# Shaping a minibinder against a ThsB TIR-like protein

The starting design is a 63-residue minibinder with three helices, modelled against a Thoeris ThsB TIR-like domain-containing protein from Rhodobacterales.

Target: MRRLFLSFQMEDKKQVDGVRLMKWNKNMDLEFYDESVRVAYKSTNADYIKRNIREKIRRCSATVCFLGGTTHQSEWVNWELQASREFGNDILLMGLANGPQRLKLPAAVADQTWWLWEPDRLAKFAE

Starting binder: SKELIAVLLSIATALILREEGYKLSMEDFIEIMDATARLVKENPDGDYQKIINEVLDKIRSQH

In silico complex, binder last:
């Protein structure tokens, strides 16, 4: 059983709260952070918070990134992917768009393969 | 676990709807999670793409 880190962009506060609700099984081997962490980084504790998140990523063996149209612009997603790559996590880059979009990858993973939306591949990767 | 898979698919479903421009309420997130978890549990060898398409269509029809 591997521990999974999930990286994605979601900025709308109501939608962030909804996604956090979906995680509220305390026994699940899944870690992710939302935009509320970005607000906390404007505090004097930013480096401490980043260190804690890096430690959670380090304890994961695998990272999934859901790619939307603007995900490559997210400094937080890019930072999480940098840490994931630094720690040697397996990385799955999966596109959410069901349109003909040419997705841009975050700089940290610009040289890596990504996949069009394929939930069976996601499920197999999470195993 | 099936529970982990259901959560991943639920989050992905919500994000897909956001990419399509939908504004989801808290009730929508709960419905996505409940429907996805039920369908994954009821279809142990099921096609996850079919499951997600069913949940997407349900939410889309309400908006």
């Amino acid at each position: 059983m591997r521990r999974l880190f999930l990286s994605f962009q979601m900025e709308d506060k109501k939608q962030v709260d909804g996604v956090r609700l979906m995680k509220w099984n305390k026994n699940m081997d899944l870690e992710f952070y939302d935009e509320s962490v970005r607000v906390a980084y404007k505090s004097t504790n930013a480096d401490y918070i980043k260190r804690n998140i890096r430690e959670k990523i380090r304890r994961c063996s695998a990272t999934v990134c859901f790619l939307g149209g603007t995900t490559h612009q997210s400094e937080w997603v890019n930072w999480e992917l940098q840490a994931s790559r630094e720690f040697g996590n397996d990385i799955l880059l999966m596109g959410l768009a069901n349109g003909p979009q040419r997705l841009k990858l975050p700089a940290a993973v610009a040289d890596q393969t990504w996949w069009l939306w394929e939930p069976d591949r996601l499920a197999k990767f999470a195993e | 676990s099936k529970e982990l898979i259901a959560v991943l698919l639920s989050i992905a479903t919500a994000l897909i709807l956001r990419e399509e421009g939908y504004k989801l309420s808290m009730e929508d997130f709960i419905e996505i999670m409940d429907a996805t978890a039920r369908l994954v549990k009821e279809n142990p060898d099921g096609d996850y793409q079919k499951i997600i398409n069913e949940v997407l269509d349900k939410i889309r029809s309400q908006h």

The binder's first helix lays L8, I11, A12 and L15 against a hydrophobic target surface that includes L6, F8, F66 and W117. Its second helix covers target residues between Q15 and M22, and its third sits by target P119 and D120.

All structures and outcomes here are model predictions, untested by experiment. Every swap is in the binder, and each mutant is built from and compared with the incumbent, the best design so far.

## 1. A6->V, M26->E, M33->Y

Binder A6 has no steady contact, M26 touches target D17 and G18, and M33 touches target M22. Do these swaps leave binding unchanged?

No, predicted binding goes up, and this mutant becomes the incumbent. Y33 rests on target W24, V6 still lacks a partner, and E26 sits near the like-charged target D17. The aromatic pairing may help, but no swap is isolated.

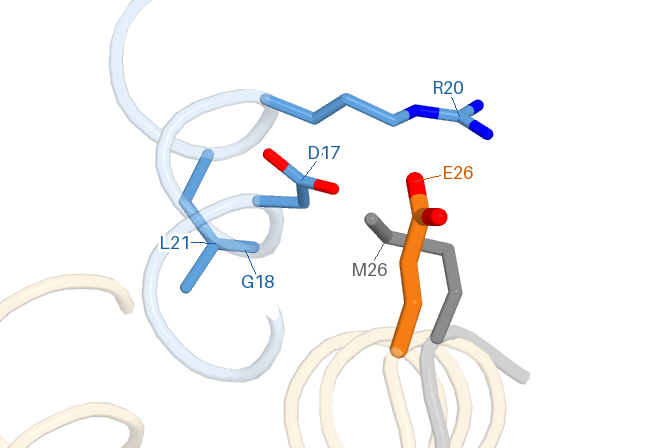
M26->E near target D17 and L21, with the old side chain gray, the new one orange and target residues blue. Each close-up shows one of several predicted models, with close polar atoms joined by dashes; the text follows the consensus of the predictions, so the two can differ.

## 2. E26->K

Binder E26 lies against target D17, acid beside acid. Does the binder bind better with lysine here?

No, about the same in the model, so E26 stays. K26 touches target D17 and L21. Removing the like-charge pair brings no clear gain, suggesting that charge matters little here.

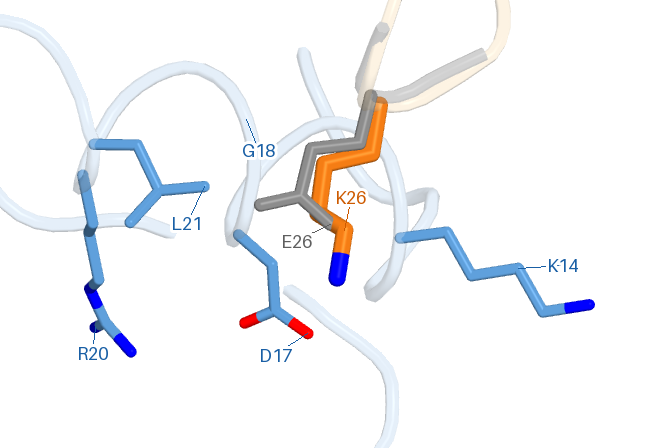
E26->K beside target D17, R20 and L21.

## 3. L8->Y

Binder L8 nestles among target L4, L6, L30 and L122. Quick sanity check on tyrosine: gain, loss, or wash?

A large predicted loss, with no reliable placement of the binder. This leucine-lined pocket probably cannot accommodate a rigid ring with a polar hydroxyl.

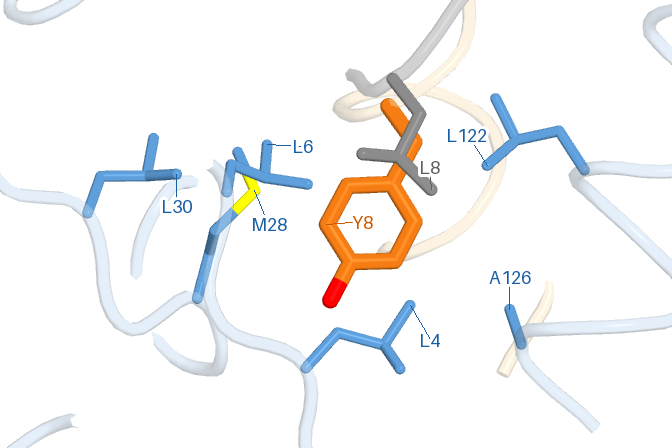
L8->Y among target L4, L6, L30 and L122.

## 4. E3->R, I5->T, L9->E, Y33->H

Binder E3 grazes target W24, N25 and M28, while I5, L9 and Y33 touch target A123, P119 and W24 respectively. Could these swaps cost some grip?

Yes, the predicted grip loosens. R3 reaches target N25 and M28, T5 keeps A123, and H33 shifts to M22. E9 puts a charge against nonpolar target P119 and L122, one plausible cost.

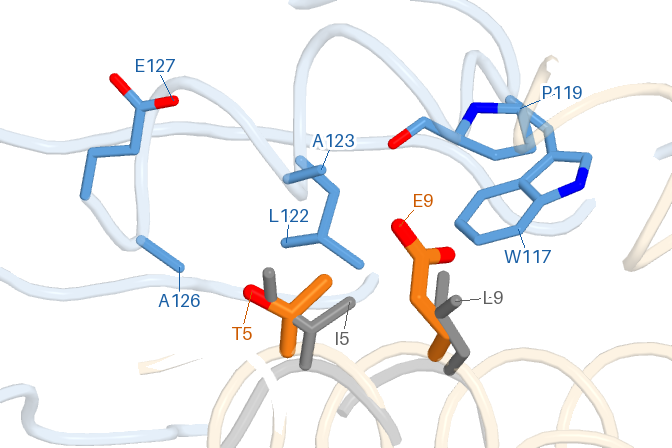
L9->E and I5->T near target P119, L122 and A123.

## 5. I11->E

Binder I11 contacts target L6, F8 and F66. Does glutamate leave binding unchanged?

No, predicted binding drops sharply, and the model finds no convincing pose. Burying a carboxylate among these nonpolar side chains would strip its water without supplying a partner.

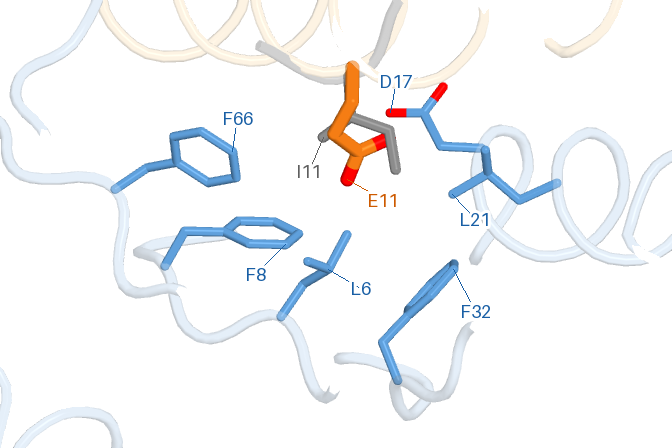
I11->E facing target L6, F8 and F66.

## 6. L15->V, E19->Y, F29->Y

Binder L15 touches target F8, F66 and L96, and F29 touches target Q15 and G18. Binder E19 meets target G68 and L96 and hydrogen-bonds to the G69 backbone. Does this mutant bind better?

No, it is predicted to bind worse. V15 keeps the same partners, and Y29 touches target G18 and M22. Y19 retains only target G68, so the lost hydrogen bond may contribute.

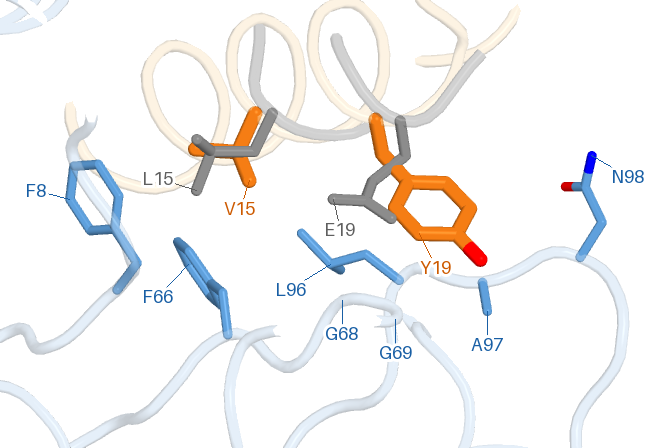
E19->Y and L15->V near target F8, F66, G69 and L96.

## 7. I5->D, A12->L, I16->W, F29->N

Binder I5 touches target A123, A12 target F66 and W117, I16 target L96 and W117, and F29 target Q15 and G18. Gain, loss, or wash?

A heavy predicted loss, leaving no dependable pose. Crowding from W16 or the charge on D5 could be responsible, but four simultaneous swaps prevent assigning blame.

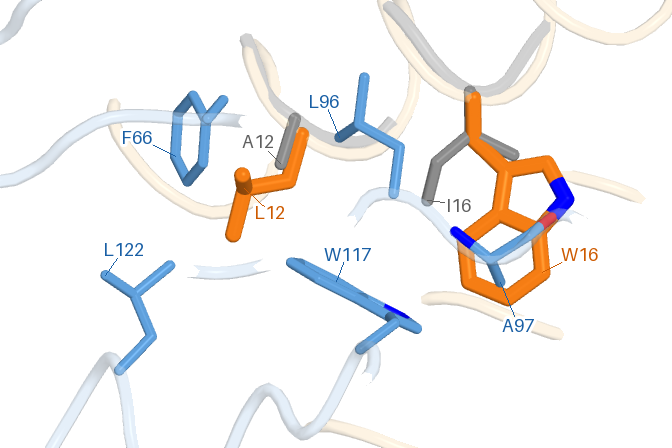
I16->W and A12->L overlaid on the incumbent's pose, near target F66, L96 and W117.

## 8. V7->I, L8->F, L15->H, L24->V

Binder V7 touches target M28, L8 fills the leucine pocket, L15 meets target F8, F66 and L96, and L24 has no steady contact. Could these swaps weaken the grip?

Yes, the predicted grip loosens greatly, and the binder's position becomes uncertain. A ring at position 8 echoes mutant 3, although polar H15 may also hurt.

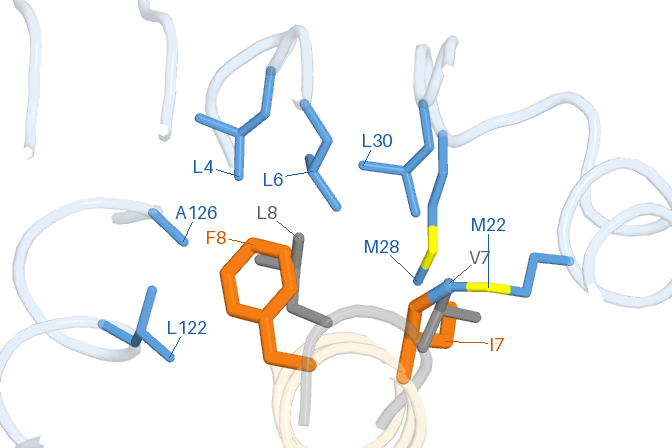
L8->F and V7->I near target L4, L6, M28 and L30.

## 9. E3->H, L4->E, Y48->H

Binder E3 brushes target W24, N25 and M28, L4 rests on target M28 and L30, and Y48 covers target P119, D120 and A123. Is binding unchanged?

No, predicted binding falls a long way. H3 touches target M28, and H48 hydrogen-bonds to target D120 but loses A123. E4 gives up target L30 and approaches D29, where repulsion is a likely penalty.

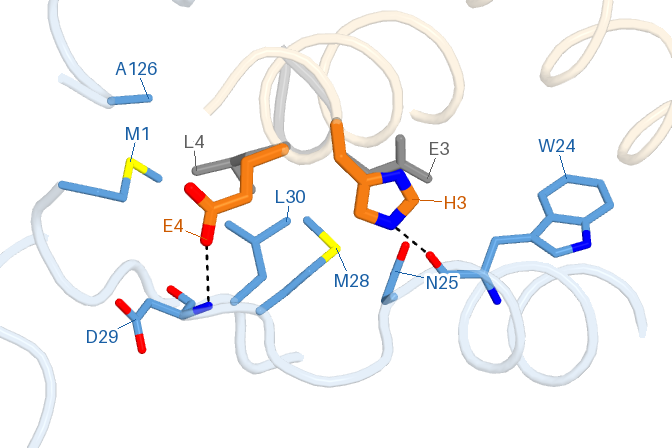
L4->E and E3->H near target M1, M28 and D29.

## 10. V7->R, L8->M, Y48->V

Binder V7 contacts target M28, L8 the leucine pocket, and Y48 target P119, D120 and A123. Does the binder do better with these swaps?

No, far worse in the prediction. R7 turns to target W24 and N25, M8 moves toward V64, L122 and A126, and V48 keeps only P119. Poorer pocket filling and reduced coverage could both matter.

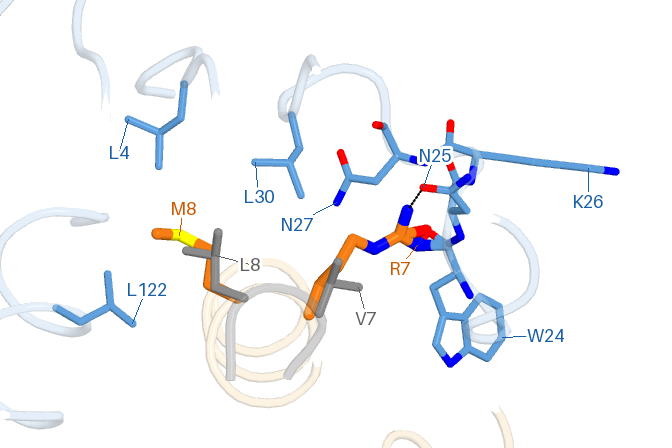
L8->M and V7->R near target L4, W24, N25 and L122.

## 11. A12->L

Binder A12 touches target F66 and W117. Quick check on leucine: gain, loss, or wash?

A predicted gain, and a new incumbent. L12 keeps both partners and adds target M94, P119 and L122, apparently filling hydrophobic space that alanine leaves empty. Mutant 7 contains this same swap, showing how companions can mask a useful change.

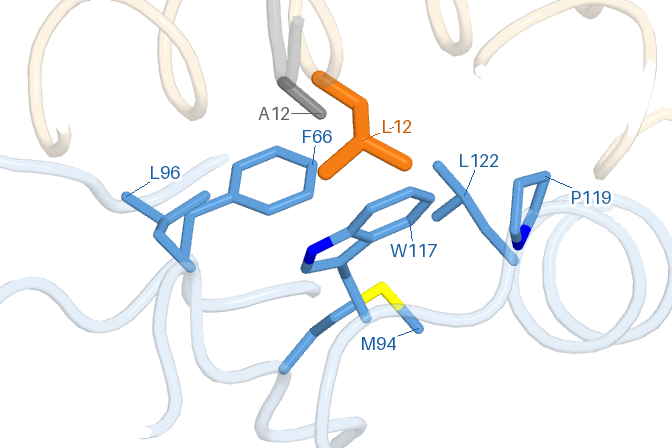
A12->L among target F66, M94, W117, P119 and L122.

## 12. V7->A, R18->G, F29->N, I52->T

Binder V7 touches target W24 and M28, and R18 forms a salt bridge with target E11. Binder F29 spans target Q15, G18, V19 and M22, and I52 meets target W117 and P119. Could these swaps cost some grip?

No, the predicted grip stays about the same, and the incumbent stands. A7 and T52 keep their partners, while G18 loses the salt bridge. N29 hydrogen-bonds to the backbone of target Q15, D17 and G18, perhaps compensating.

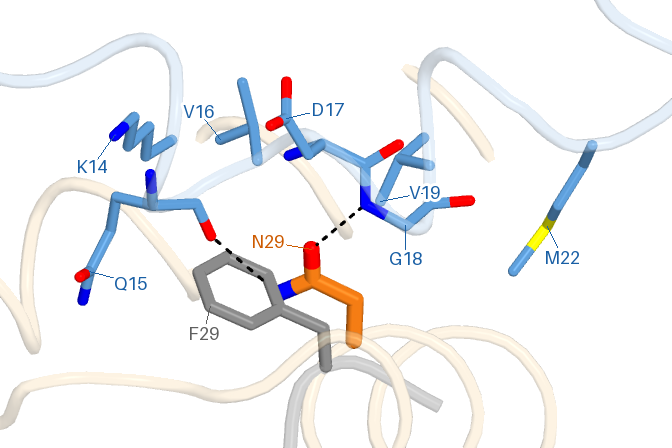
F29->N beside target Q15, D17 and G18.

## 13. L15->G, I16->T, E26->K, F29->L

Binder L15 contacts target F8, F66 and L96, I16 target W117, E26 target L21, and F29 target Q15, G18, V19 and M22. Do these swaps leave binding unchanged?

No, predicted binding goes down. T16 hydrogen-bonds to target W117 and the L96 backbone, K26 adds target D17, and L29 loses target V19. G15 only grazes target L96; glycine probably leaves a cavity and weakens the helix.

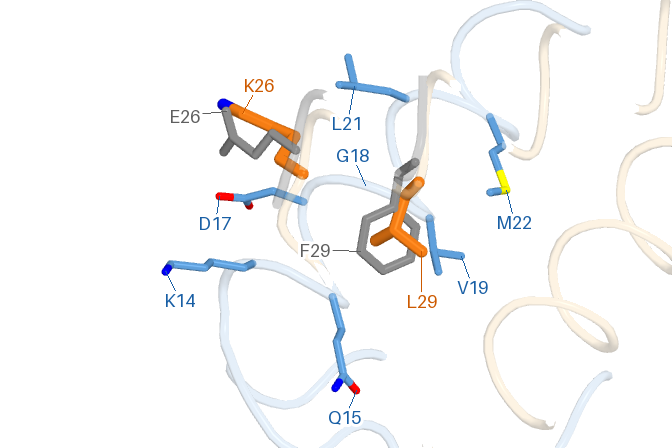
F29->L and E26->K near target Q15, D17, L21 and M22.

## 14. E3->L, I11->F, L15->M

Binder E3 skims target M28, I11 now only brushes target L6, M22 and F66, and L15 meets target F8, F66 and L96. Does this mutant bind better?

No, worse according to the model. L3 rests on target M28, F11 on target L6, F8, V19 and F66, and M15 adds target M10. The contacts grow, so they do not explain the decline.

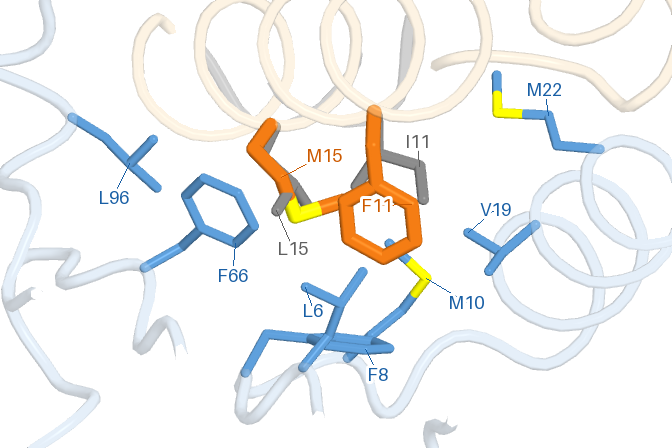
I11->F and L15->M near target L6, F8, M10 and F66.

## 15. L9->G, E19->W, Y33->E, Y48->K

Binder L9 touches target P119, E19 bonds to the target G69 backbone, Y33 touches target K23, and Y48 covers target P119, D120 and A123. Gain, loss, or wash?

A predicted loss. W19 spreads as far as target Q101 and L103 but forfeits the hydrogen bond, while E33 bonds to the target K23 backbone. G9 loses contact and K48 keeps only target P119; these losses may outweigh the additions.

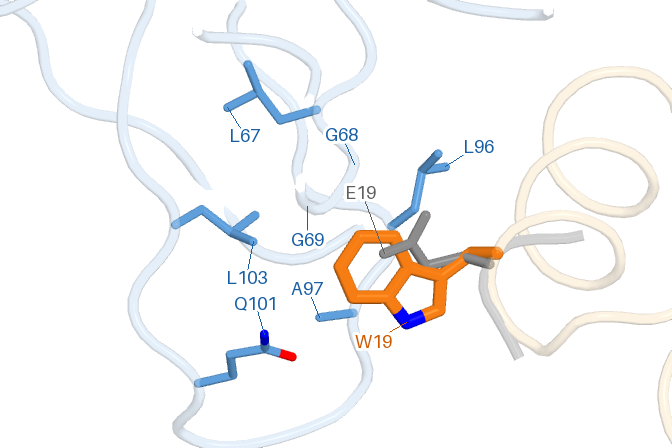
E19->W near target G69, L96, Q101 and L103.

## 16. L4->R, A14->V, D47->N, I52->V

Binder L4 rests on target M28 and L30, A14 grazes target M22, D47 lies near the like-charged target D120, and I52 touches target W117 and P119. Could these swaps loosen the grip?

No, the predicted grip tightens, and this mutant takes over as incumbent. R4 hydrogen-bonds to the backbone of target R2, M28, D29 and A126. V14 meets target L21 and W24, N47 removes the like-charge pair, and V52 keeps its partners. Arginine suits exposed backbone carbonyls, but the credit belongs to the group.

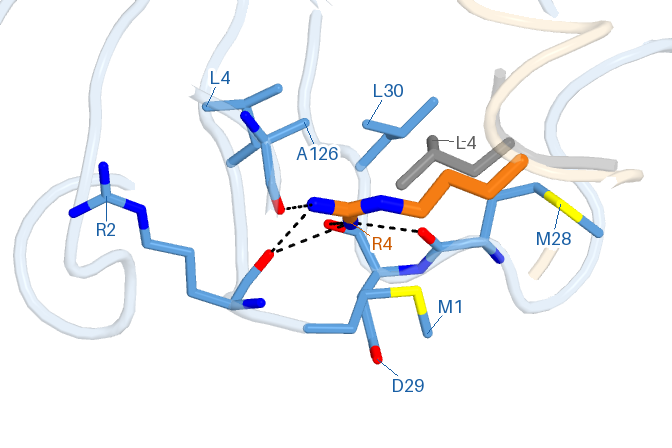
L4->R near target R2, M28, D29 and A126.

## 17. L15->E, R18->K, Y33->W

Binder L15 contacts target F8, F66 and L96, and Y33 target W24. Binder R18 touches target M10, bonds to the E11 backbone and forms a salt bridge with D17. Is binding unchanged?

No, predicted binding falls steeply, with no trustworthy pose. A charge in the hydrophobic site at position 15 is the likeliest cause, though it is not tested alone.

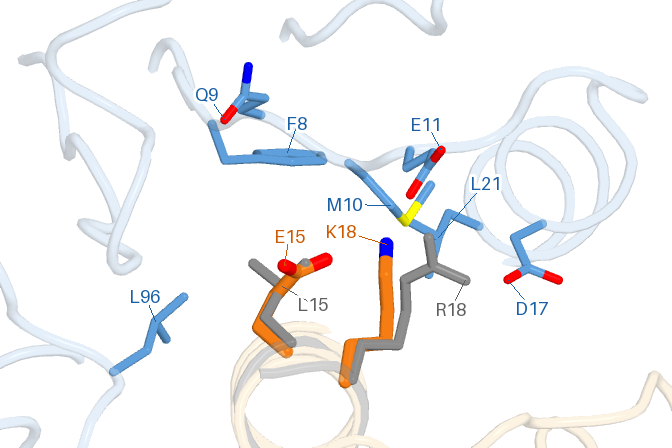
L15->E and R18->K overlaid on the incumbent's pose, near target F8, M10, D17 and L96.

## What this target wants

Mutant 16 is the best overall, carrying the swaps from mutants 1, 11 and 16. It is predicted to bind far better than the start, with a confidently modelled interface.

Final binder: SKERIVVLLSILTVLILREEGYKLSEEDFIEIYDATARLVKENPDGNYQKIVNEVLDKIRSQH

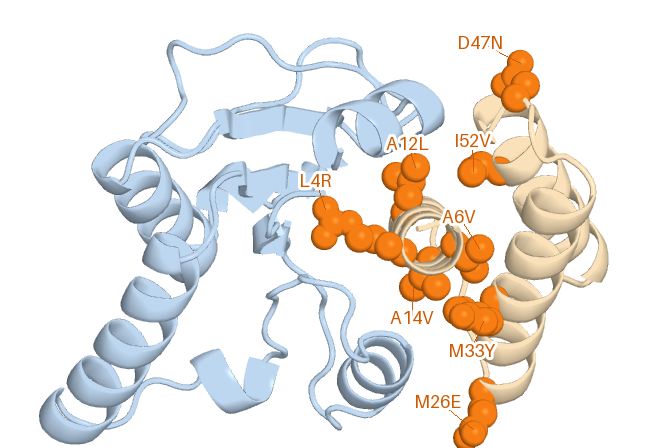
The final complex, with the target pale blue, the binder pale orange and side chains that differ from the start as orange spheres.

The predictions favor an aliphatic core on the binder's first helix: L8 in the target's leucine pocket, isoleucine at 11, L12 against target F66 and W117, and L15 against target F8, F66 and L96. Single swaps support the choices at 8, 11 and 12. Every mutant altering position 15 fares worse, though always with other swaps present.

Around that core, on evidence from grouped swaps, they favor binder R4 and E19 for hydrogen bonds to the target backbone, V14 and Y33 against target W24, and L9 and Y48 over target P119. Binder positions 18, 26, 29 and 52 appear more forgiving.

The model argues against rings at binder position 8, acids at 11 and probably at 4 and 15, and trading away the side chains at 19 or 48. Extra contacts alone do not ensure better predicted binding.